An aspartate sits in the middle of an otherwise oily strand, with a tyrosine on one side and isoleucines and a leucine on the other. That strand, in an amidohydrolase-related domain-containing protein from the PVC group of bacteria, is the center of the site described here. The sequence used may be only one domain of the protein.

Target sequence: MDKKKSSFRIDAHQHFWVYNQEEYKWIDASMEKLQRNFLPPHLNKELKRNGIDFCVTVQARQTLQETKWLLELAQNNSFIKGIVGWVDLKSSSVEQDLEKFAAYKKFKGVRHLLQDEDDDRYMLQPDFKKGLSQLKKFDLTYDILIYPRHIKYACTLVYEFPQRLL

The binder was an 83-residue miniprotein, and the working design began as this sequence.

Starting binder: QRNRALFTLRLINRGDDDDDDDDDDDDRRVVELRFRRGGDGDFELEVRESPDNVEITIRTPDDEYRFILTDPNQLVQITLKLF

Predicted structure:
């Protein structure tokens, strides 16, 4: 049985950035290999070498600037099939921000670096949940990125959403 | 019941965010499971905390999946999509 042609390989999680210490403070001195630019030509070469057909690119910063930049990169690079970006879900402008980015077909979802928030219950804050509920109308996913100590709060959130739809 | 959600659980190795070297690419460090809620094949998610670990149990109509997380800095990603 020849199984070679049924193998599909997707890098579902990788990042691009133009490195600087101010915008990537989480990259400290012990992470010297990350203190450089990672851009589509670099990734495309790595994907081809490893037999990977395409990727989904995920936010590394919590700025609207990065979301726009990643979407523009995806427009110019066909191997990038999707973008998981960032918007401020607690912002009064969240619907307008989502509407703007949803004009890009490759905009697939939103992620927030919850593992870094001082409030372990950040994802349960009412204004965060209200912003999160807006993702449905734009057909977007949400990525809950956490440590094990937060999983109980993620479970609370997960059980609330089907029942708490607007 | 027409409201549905798709949930994907991923366990992310911190080395997966370091992509300047490709000799540490081990697929066994990334686990991905997909579940539906609110439609056919609903699931239950249970979390049990102890001083030494966090245990996640996911029950679907056909299967049960258990994960024991002993590293408090293990990154966990849960992706949800509402329909």
């Amino acid at each position: 049985m020849d199984k070679k042609k049924s193998s599909f390989r997707i890098d579902a999680h990788q990042h691009f950035w133009v490195y600087n210490q101010e915008e990537y403070k989480w990259i400290d001195a012990s992470m010297e290999k990350l203190q450089r630019n990672f851009l589509p030509p670099h990734l495309n070469k790595e994907l081809k070498r490893n037999g990977i057909d395409f990727c989904v690119t995920v936010q590394a910063r919590q700025t609207l600037q990065e979301t726009k930049w990643l979407l523009e990169l995806a427009q110019n690079n066909s191997f990038i099939k999707g973008i998981v970006g960032w918007v401020d879900l607690k912002s009064s402008s969240v619907e307008q921000d989502l509407e703007k980015f949803a004009a890009y077909k490759k905009f697939k979802g939103v992620r927030h670096l919850l593992q870094d928030e001082d409030d372990d219950r950040y994802m349960l804050q009412p204004d965060f949940k209200k912003g999160l509920s807006q993702l449905k109308k734009f057909d977007l996913t949400y990525d809950i990125l956490i440590y094990p100590r937060h999983i109980k709060y993620a479970c609370t959130l997960v059980y609330e959403f089907p029942q708490r739809l607007l | 019941q027409r409201n549905r959600a798709l949930f994907t659980l991923r366990l992310i190795n911190r080395g997966d965010d370091d992509d300047d070297d490709d000799d540490d690419d081990d697929d066994r460090r990334v686990v991905e499971l997909r579940f539906r809620r609110g439609g056919d094949g609903d699931f239950e998610l249970e979390v049990r905390e102890s001083p030494d670990n966090v245990e996640i149990t996911i029950r679907t109509p056909d299967d049960e999946y258990r994960f024991i997380l002993t590293d408090p800095n293990q990154l966990v990603q849960i992706t949800l999509k509402l329909f």

The aspartate is the target's D143, within the strand Y142 to I146. The binder's sixth strand lay beside it, with V76, I78 and L80 pairing backbone to backbone with the target's I146, I144 and Y142. Around this seam lay the target's P148, a helical face with I151, K152, C155 and V158, and a patch formed by K136, F161 and nearby residues. All structures and all effects on binding given here were computed by a structure prediction model; none was measured in a laboratory.

## Mutant 1: D25S

This replacement fell in a long, aspartate-rich loop of the binder. D25 had no steady contact with the target.

The mutant was predicted to boost binding, and S25 was carried forward in the working design. The new serine had no steady target contact either, and the binder's Q74 lost its contact with the target's P148. The contacts therefore do not explain the gain. Having one fewer negative charge in a crowded acidic loop may have helped, but that is only a guess.

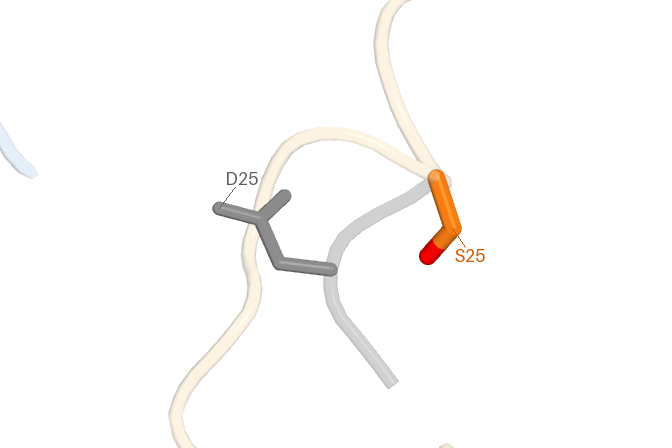
D25S, with the old binder laid onto the new pose, the old side chain in gray and the new one in orange; the target is blue, and none of its residues is close enough to be drawn. Here and below, any dashes link polar atoms that lie close in one sampled model; the text goes by what most predictions agree on, which may be fewer bonds.

## Mutant 2: D21V

D21 sat in the same acidic loop and, like D25, made no steady contact with the target.

The mutant scored level with the working design, which stayed as it was. V21 now rested against the target's E46, and the binder's D19 touched the target's F38. A small oily side chain probably gains little from a charged glutamate, which would fit the flat result. Removing an acid from this loop was not helpful in every case.

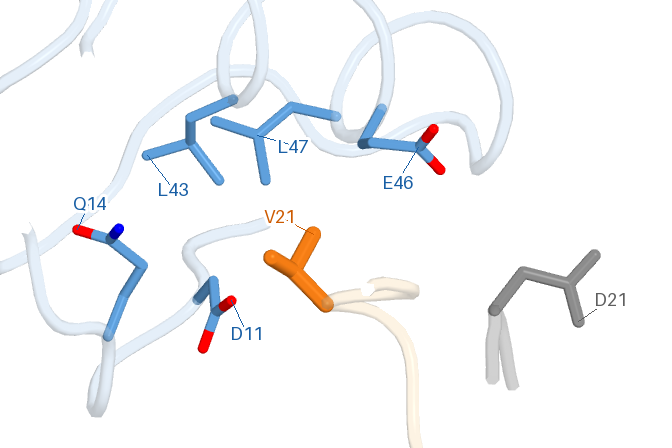
D21V, with the old binder laid onto the new pose and the target's D11, Q14, L43, E46 and L47 drawn.

## Mutant 3: F7T

F7, on the binder's first strand, lay against the target's V158. The replacement exchanged its aromatic ring for a small, polar threonine.

Predicted binding was essentially unchanged, and F7 stayed. T7 had no steady target contact, the binder shifted in its pose, and the binder's L80 lost its contact with the target's F161. Two oily contacts disappeared without a visible penalty, which the contacts cannot explain. The V158 contact may have been contributing little in this version of the design.

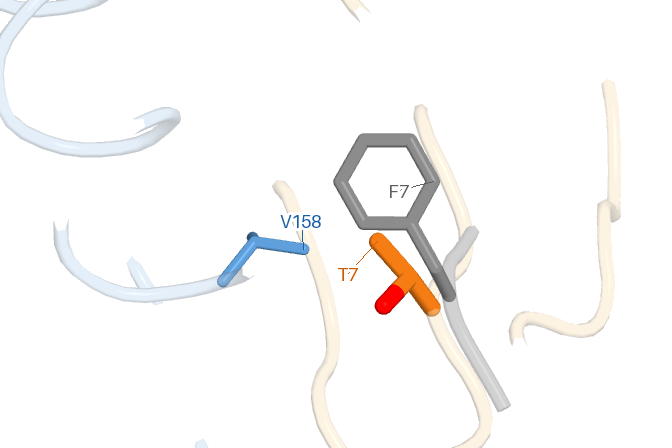
F7T, with the target's V158 drawn.

## Mutant 4: L80E

L80 lay on the sixth strand. Its backbone paired with that of the target's Y142, while its side chain met the target's F161. Glutamate brought a negative charge to this position.

The complex was predicted to be strongly destabilized, so L80 was kept. The pose moved, and E80 lost both earlier contacts, instead reaching L166 and hydrogen-bonding to its backbone. The binder's E49, T79 and K81 also lost contacts with the target's K152, T141 and D139, although R14 and Q74 gained contacts with M31 and P148. A likely reason is that a charged group is a poor replacement for an oily one beside an aromatic ring.

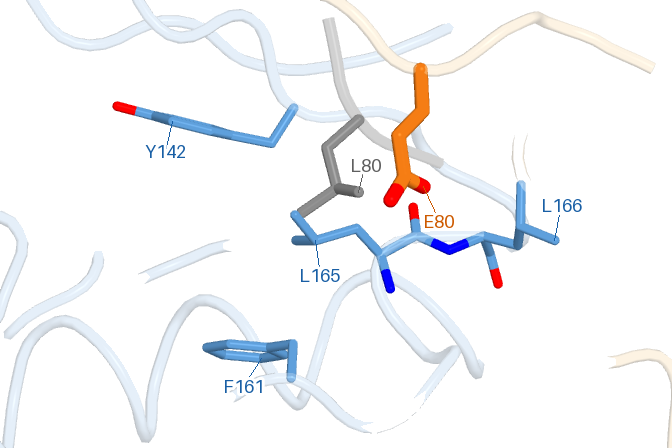
L80E, with the target's Y142, F161, L165 and L166 drawn.

## Mutant 5: Q77L

Q77, also on the sixth strand, hydrogen-bonded to the target's R111 and D143 and lay against D143. Leucine is of similar size but has no polar group in its side chain.

The mutant scored below the working design, which kept its glutamine. L77 still touched D143 and added a contact with the target's L145, but both hydrogen bonds were gone. Elsewhere, the binder's Q74 regained P148 while L75 lost Q115. The oily contact probably did not make up for the lost polar ones, least of all the one to R111.

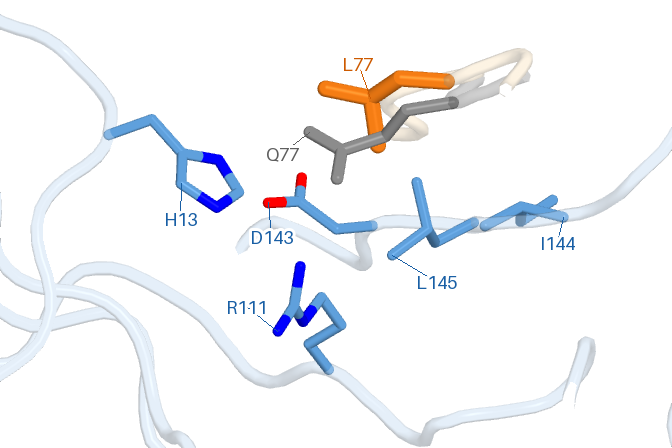
Q77L, with the target's H13, R111, D143, I144 and L145 drawn.

## Mutant 6: L80K

This replacement returned to L80, which still paired with the target's Y142 and touched F161. This time the incoming charge was positive.

Predicted binding was greatly diminished, and leucine stayed. The model did not settle on a placement of the binder that could be trusted, so no new contacts can be read with any assurance. Since glutamate and lysine both fared badly, the problem was probably charge of either sign in an oily position.

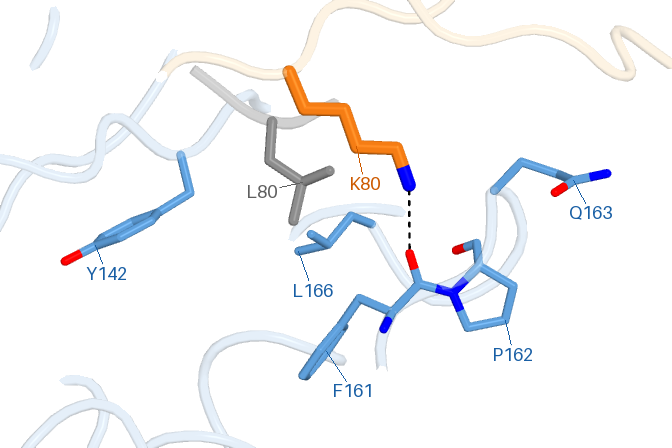
L80K, with the target's Y142, F161, P162, Q163 and L166 drawn.

## Mutant 7: E49V

E49, on the binder's third strand, formed a salt bridge with the target's K152 and lay against its side chain. Valine is shorter and uncharged.

The mutant was predicted to diminish binding, so E49 remained. V49 had only a marginal contact with K152. The binder's Q74 gained P148, while L80 lost F161. The simplest inference is that valine could not replace the attraction between opposite charges, though the loss at L80 may have added to the cost.

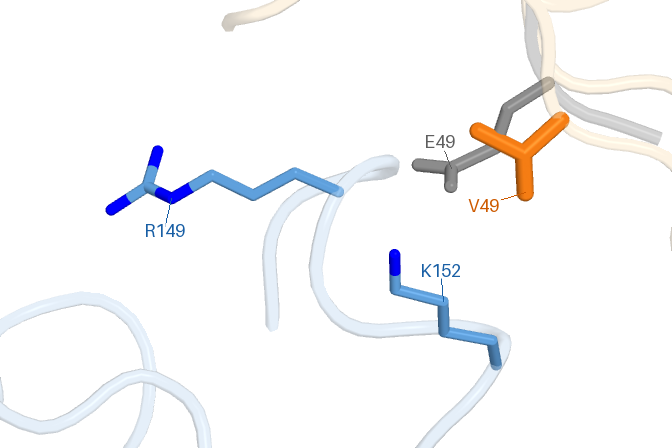
E49V, with the target's R149 and K152 drawn.

## Mutant 8: P72M

P72 lay in a binder loop near the target's Y147 and P148, making only slight contact with either. Methionine offered a longer, more flexible oily side chain.

The complex was predicted to be less stable, and P72 was retained. M72 did reach P148, and the binder's V76 touched that proline too, but L80 lost its contact with F161. Extra contact at P148 did not bring a better prediction, and the contacts do not show clearly why.

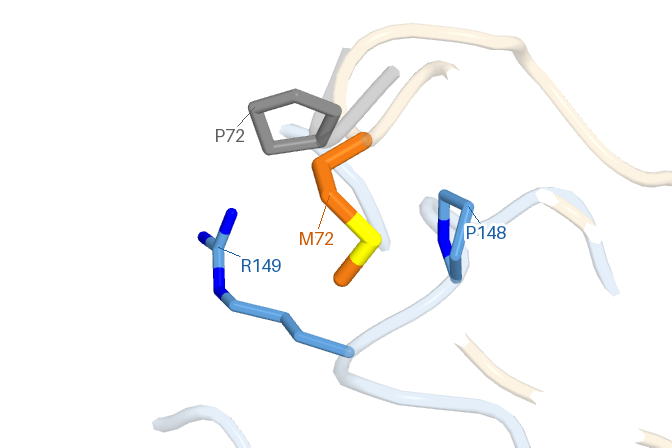
P72M, with the target's P148 and R149 drawn.

## Mutant 9: V54N

V54, on the fourth strand, rested against the target's P148. Asparagine is close to valine in size but polar.

This mutant scored below the working design, so valine stayed. N54 still lay against P148, and no other contact changed. With the contact preserved, the likeliest difference is polarity, because an amide is less at home than an oily side chain against proline.

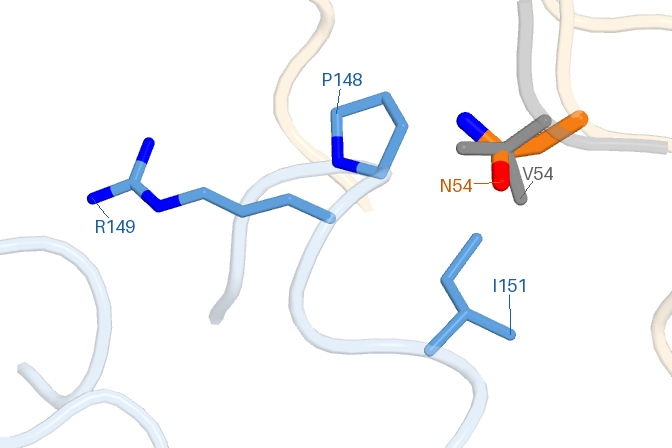
V54N, with the target's P148, R149 and I151 drawn.

## Mutant 10: L82A

L82, near the end of the sixth strand, touched the target's K136, F161 and L165. Alanine cut this side chain back to a single methyl group.

Binding was predicted to be boosted by a large margin, and A82 joined S25 in the working design. A82 still met K136 and F161, and exchanged L165 for P162. Around it, the binder's N3 reached the target's Q163, while A5 and F7 both came against F161. Q77 lost its hydrogen bond to D143, and K81 lost its contact with D139. The smaller side chain probably left room for the binder's first strand to approach F161.

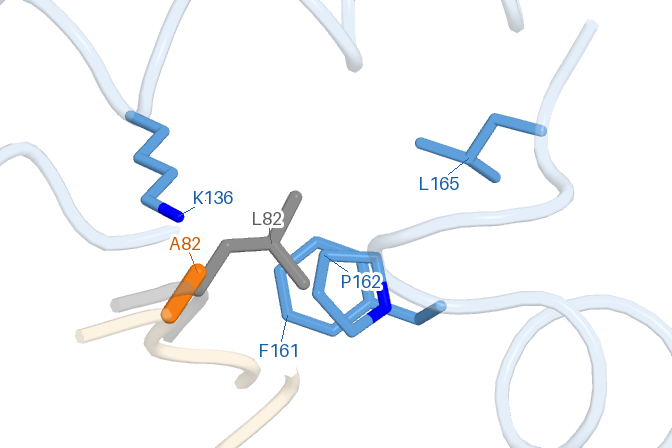
L82A, with the target's K136, F161, P162 and L165 drawn.

## Mutant 11: A82E

The same position was changed again, now from the alanine that touched the target's K136, F161 and P162. Glutamate is larger and negatively charged.

The mutant scored far below the working design, and A82 stayed. The pose shifted, leaving E82 with only a faint contact with the target's R164. The binder's N3, A5 and F7 lost the contacts with Q163 and F161 that had come with alanine. Even with lysine nearby, the larger side chain probably did not fit this crowded patch.

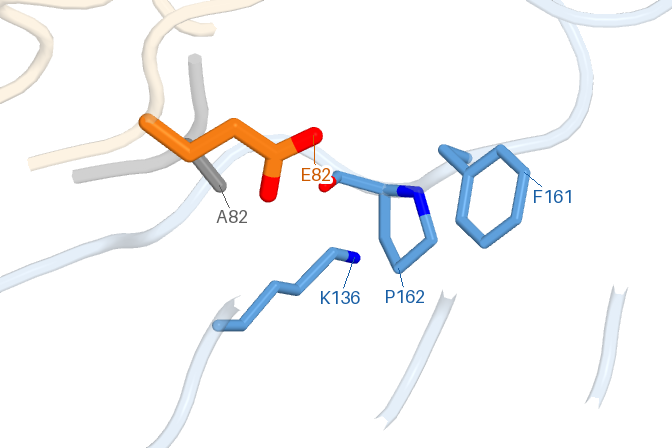
A82E, with the target's K136, F161 and P162 drawn.

## Mutant 12: Q77H

In the new working design, Q77 hydrogen-bonded to the target's R111 and lay against D143. Histidine kept some polarity but added an aromatic ring.

The complex was predicted to be strongly destabilized, so glutamine was retained. H77 hydrogen-bonded to D143 and touched both D143 and L145, but the bond to R111 was lost. The pose also shifted, with the binder's V76 and K81 gaining contacts with I146 and D139. Leucine had lost the R111 bond too, so that bond may be what makes glutamine suit this position.

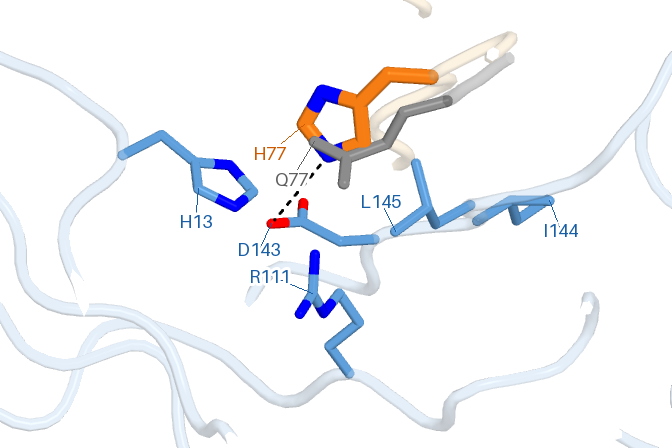
Q77H, with the target's H13, R111, D143, I144 and L145 drawn.

## Mutant 13: I78F

I78 sat in the middle of the sixth strand, its backbone paired with that of the target's I144. Phenylalanine kept the oily character but was bulkier.

The mutant was predicted to diminish binding, and I78 stayed. F78 kept the backbone pairing and lay against I144, I146, I151 and A154. Q77 regained its hydrogen bond to D143 and K81 its contact with D139, yet the binder's F7 lost F161. More contact did not mean a better prediction here, possibly because the larger ring disturbed the fit nearby.

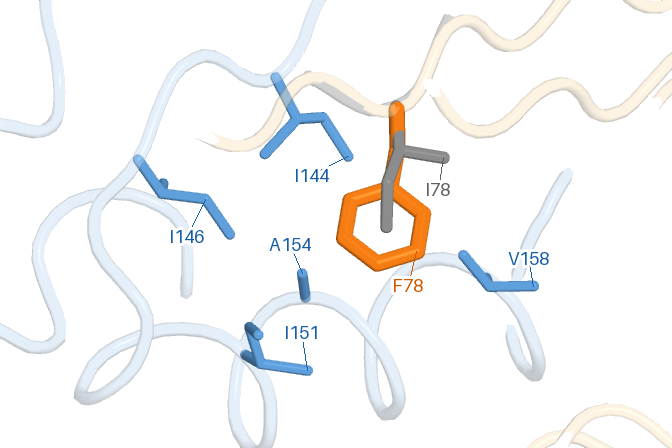
I78F, with the target's I144, I146, I151, A154 and V158 drawn.

## Mutant 14: V54A

V54 still lay against the target's P148. Alanine kept the position oily but made it smaller.

Predicted binding held steady, and valine remained in the working design. A54 had only a light contact with P148. The binder's A5, V47 and I78 gained P162, K152 and V158, while L45 lost its backbone hydrogen bond to Y159 and its side-chain contact there. Alanine was tolerated where asparagine was not, which suggests that being oily matters more here than filling space.

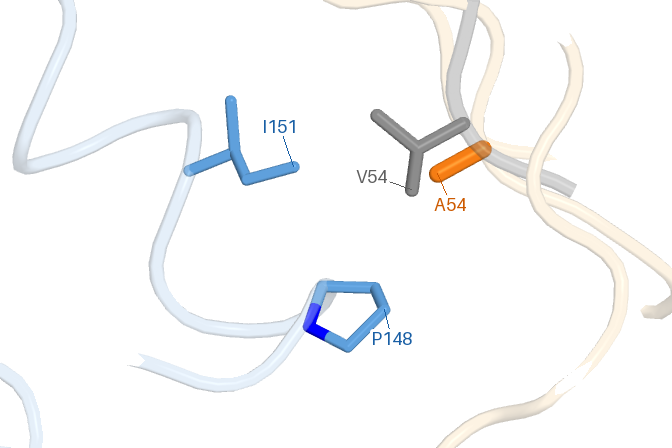
V54A, with the target's P148 and I151 drawn.

## Mutant 15: A82P

A82 was again the starting point, touching the target's K136, F161 and P162. Proline is oily but bulkier and more rigid than alanine.

The mutant scored far below the working design, so A82 was kept. P82 held K136 but moved from F161 and P162 to D139, L140 and T141. The binder's F43, Q77 and L80 gained contacts with Y159, D143 and V158, but N3, A5 and F7 again lost Q163 and F161. As with glutamate, a side chain larger than alanine probably spoiled the fit.

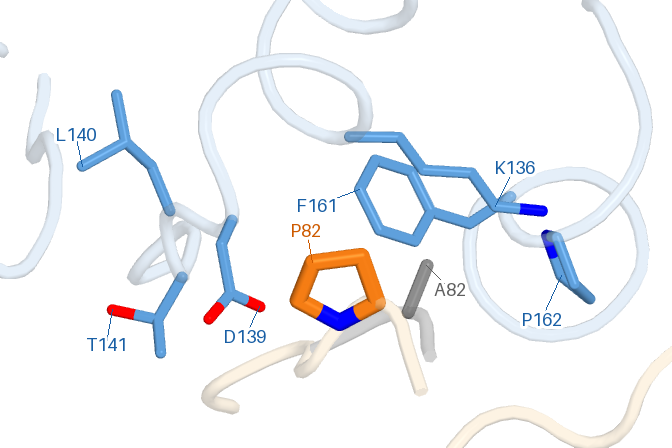
A82P, with the target's K136, D139, L140, T141, F161 and P162 drawn.

## The final design

The best design carried two replacements, D25S and L82A, and was predicted to bind far better than the starting sequence.

Final binder: QRNRALFTLRLINRGDDDDDDDDDSDDRRVVELRFRRGGDGDFELEVRESPDNVEITIRTPDDEYRFILTDPNQLVQITLKAF

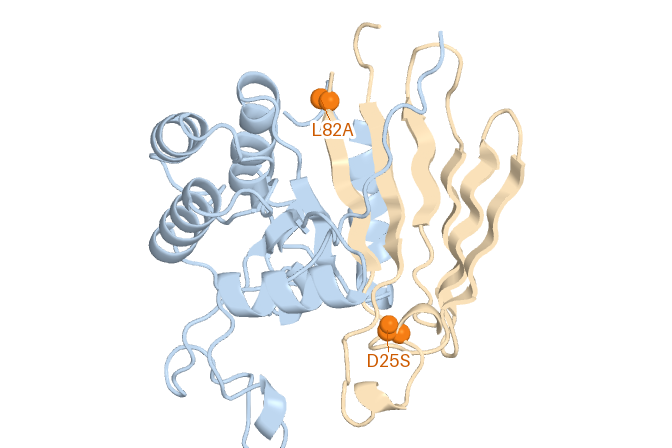
The whole final complex, with the target in pale blue, the binder in pale orange, and the side chains that differ from the start, S25 and A82, as orange spheres.

## What this target wants from a binder

The predictions favor a binder strand laid along the target's Y142 to I146, with oily side chains at positions 78 and 80. At 80, charge of either sign was costly. At 78, isoleucine did better than the bulkier phenylalanine.

Position 77 favors glutamine, which can hydrogen-bond to the target's R111 while lying beside D143. Leucine and histidine both lost the R111 bond and did worse. Position 49 favors a negative charge to pair with K152, though only valine was tried in its place.

Position 82 favors a small side chain. Alanine did far better than leucine, and glutamate and proline did far worse than alanine. With alanine there, the binder's N3, A5 and F7 could reach Q163 and F161. F7 was tested only before that change, when losing it cost nothing, so its value in the final design is unknown.

Against P148, position 54 favors an oily side chain, large or small, over a polar one. Reaching harder for that proline with methionine at 72 did not help. In the acidic loop, D25S helped for reasons the contacts do not reveal, and D21V made no difference, so removing acids there is not a general rule. The things to avoid are charge beside F161, bulk at 82, and the assumption that more contacts mean a better predicted binder.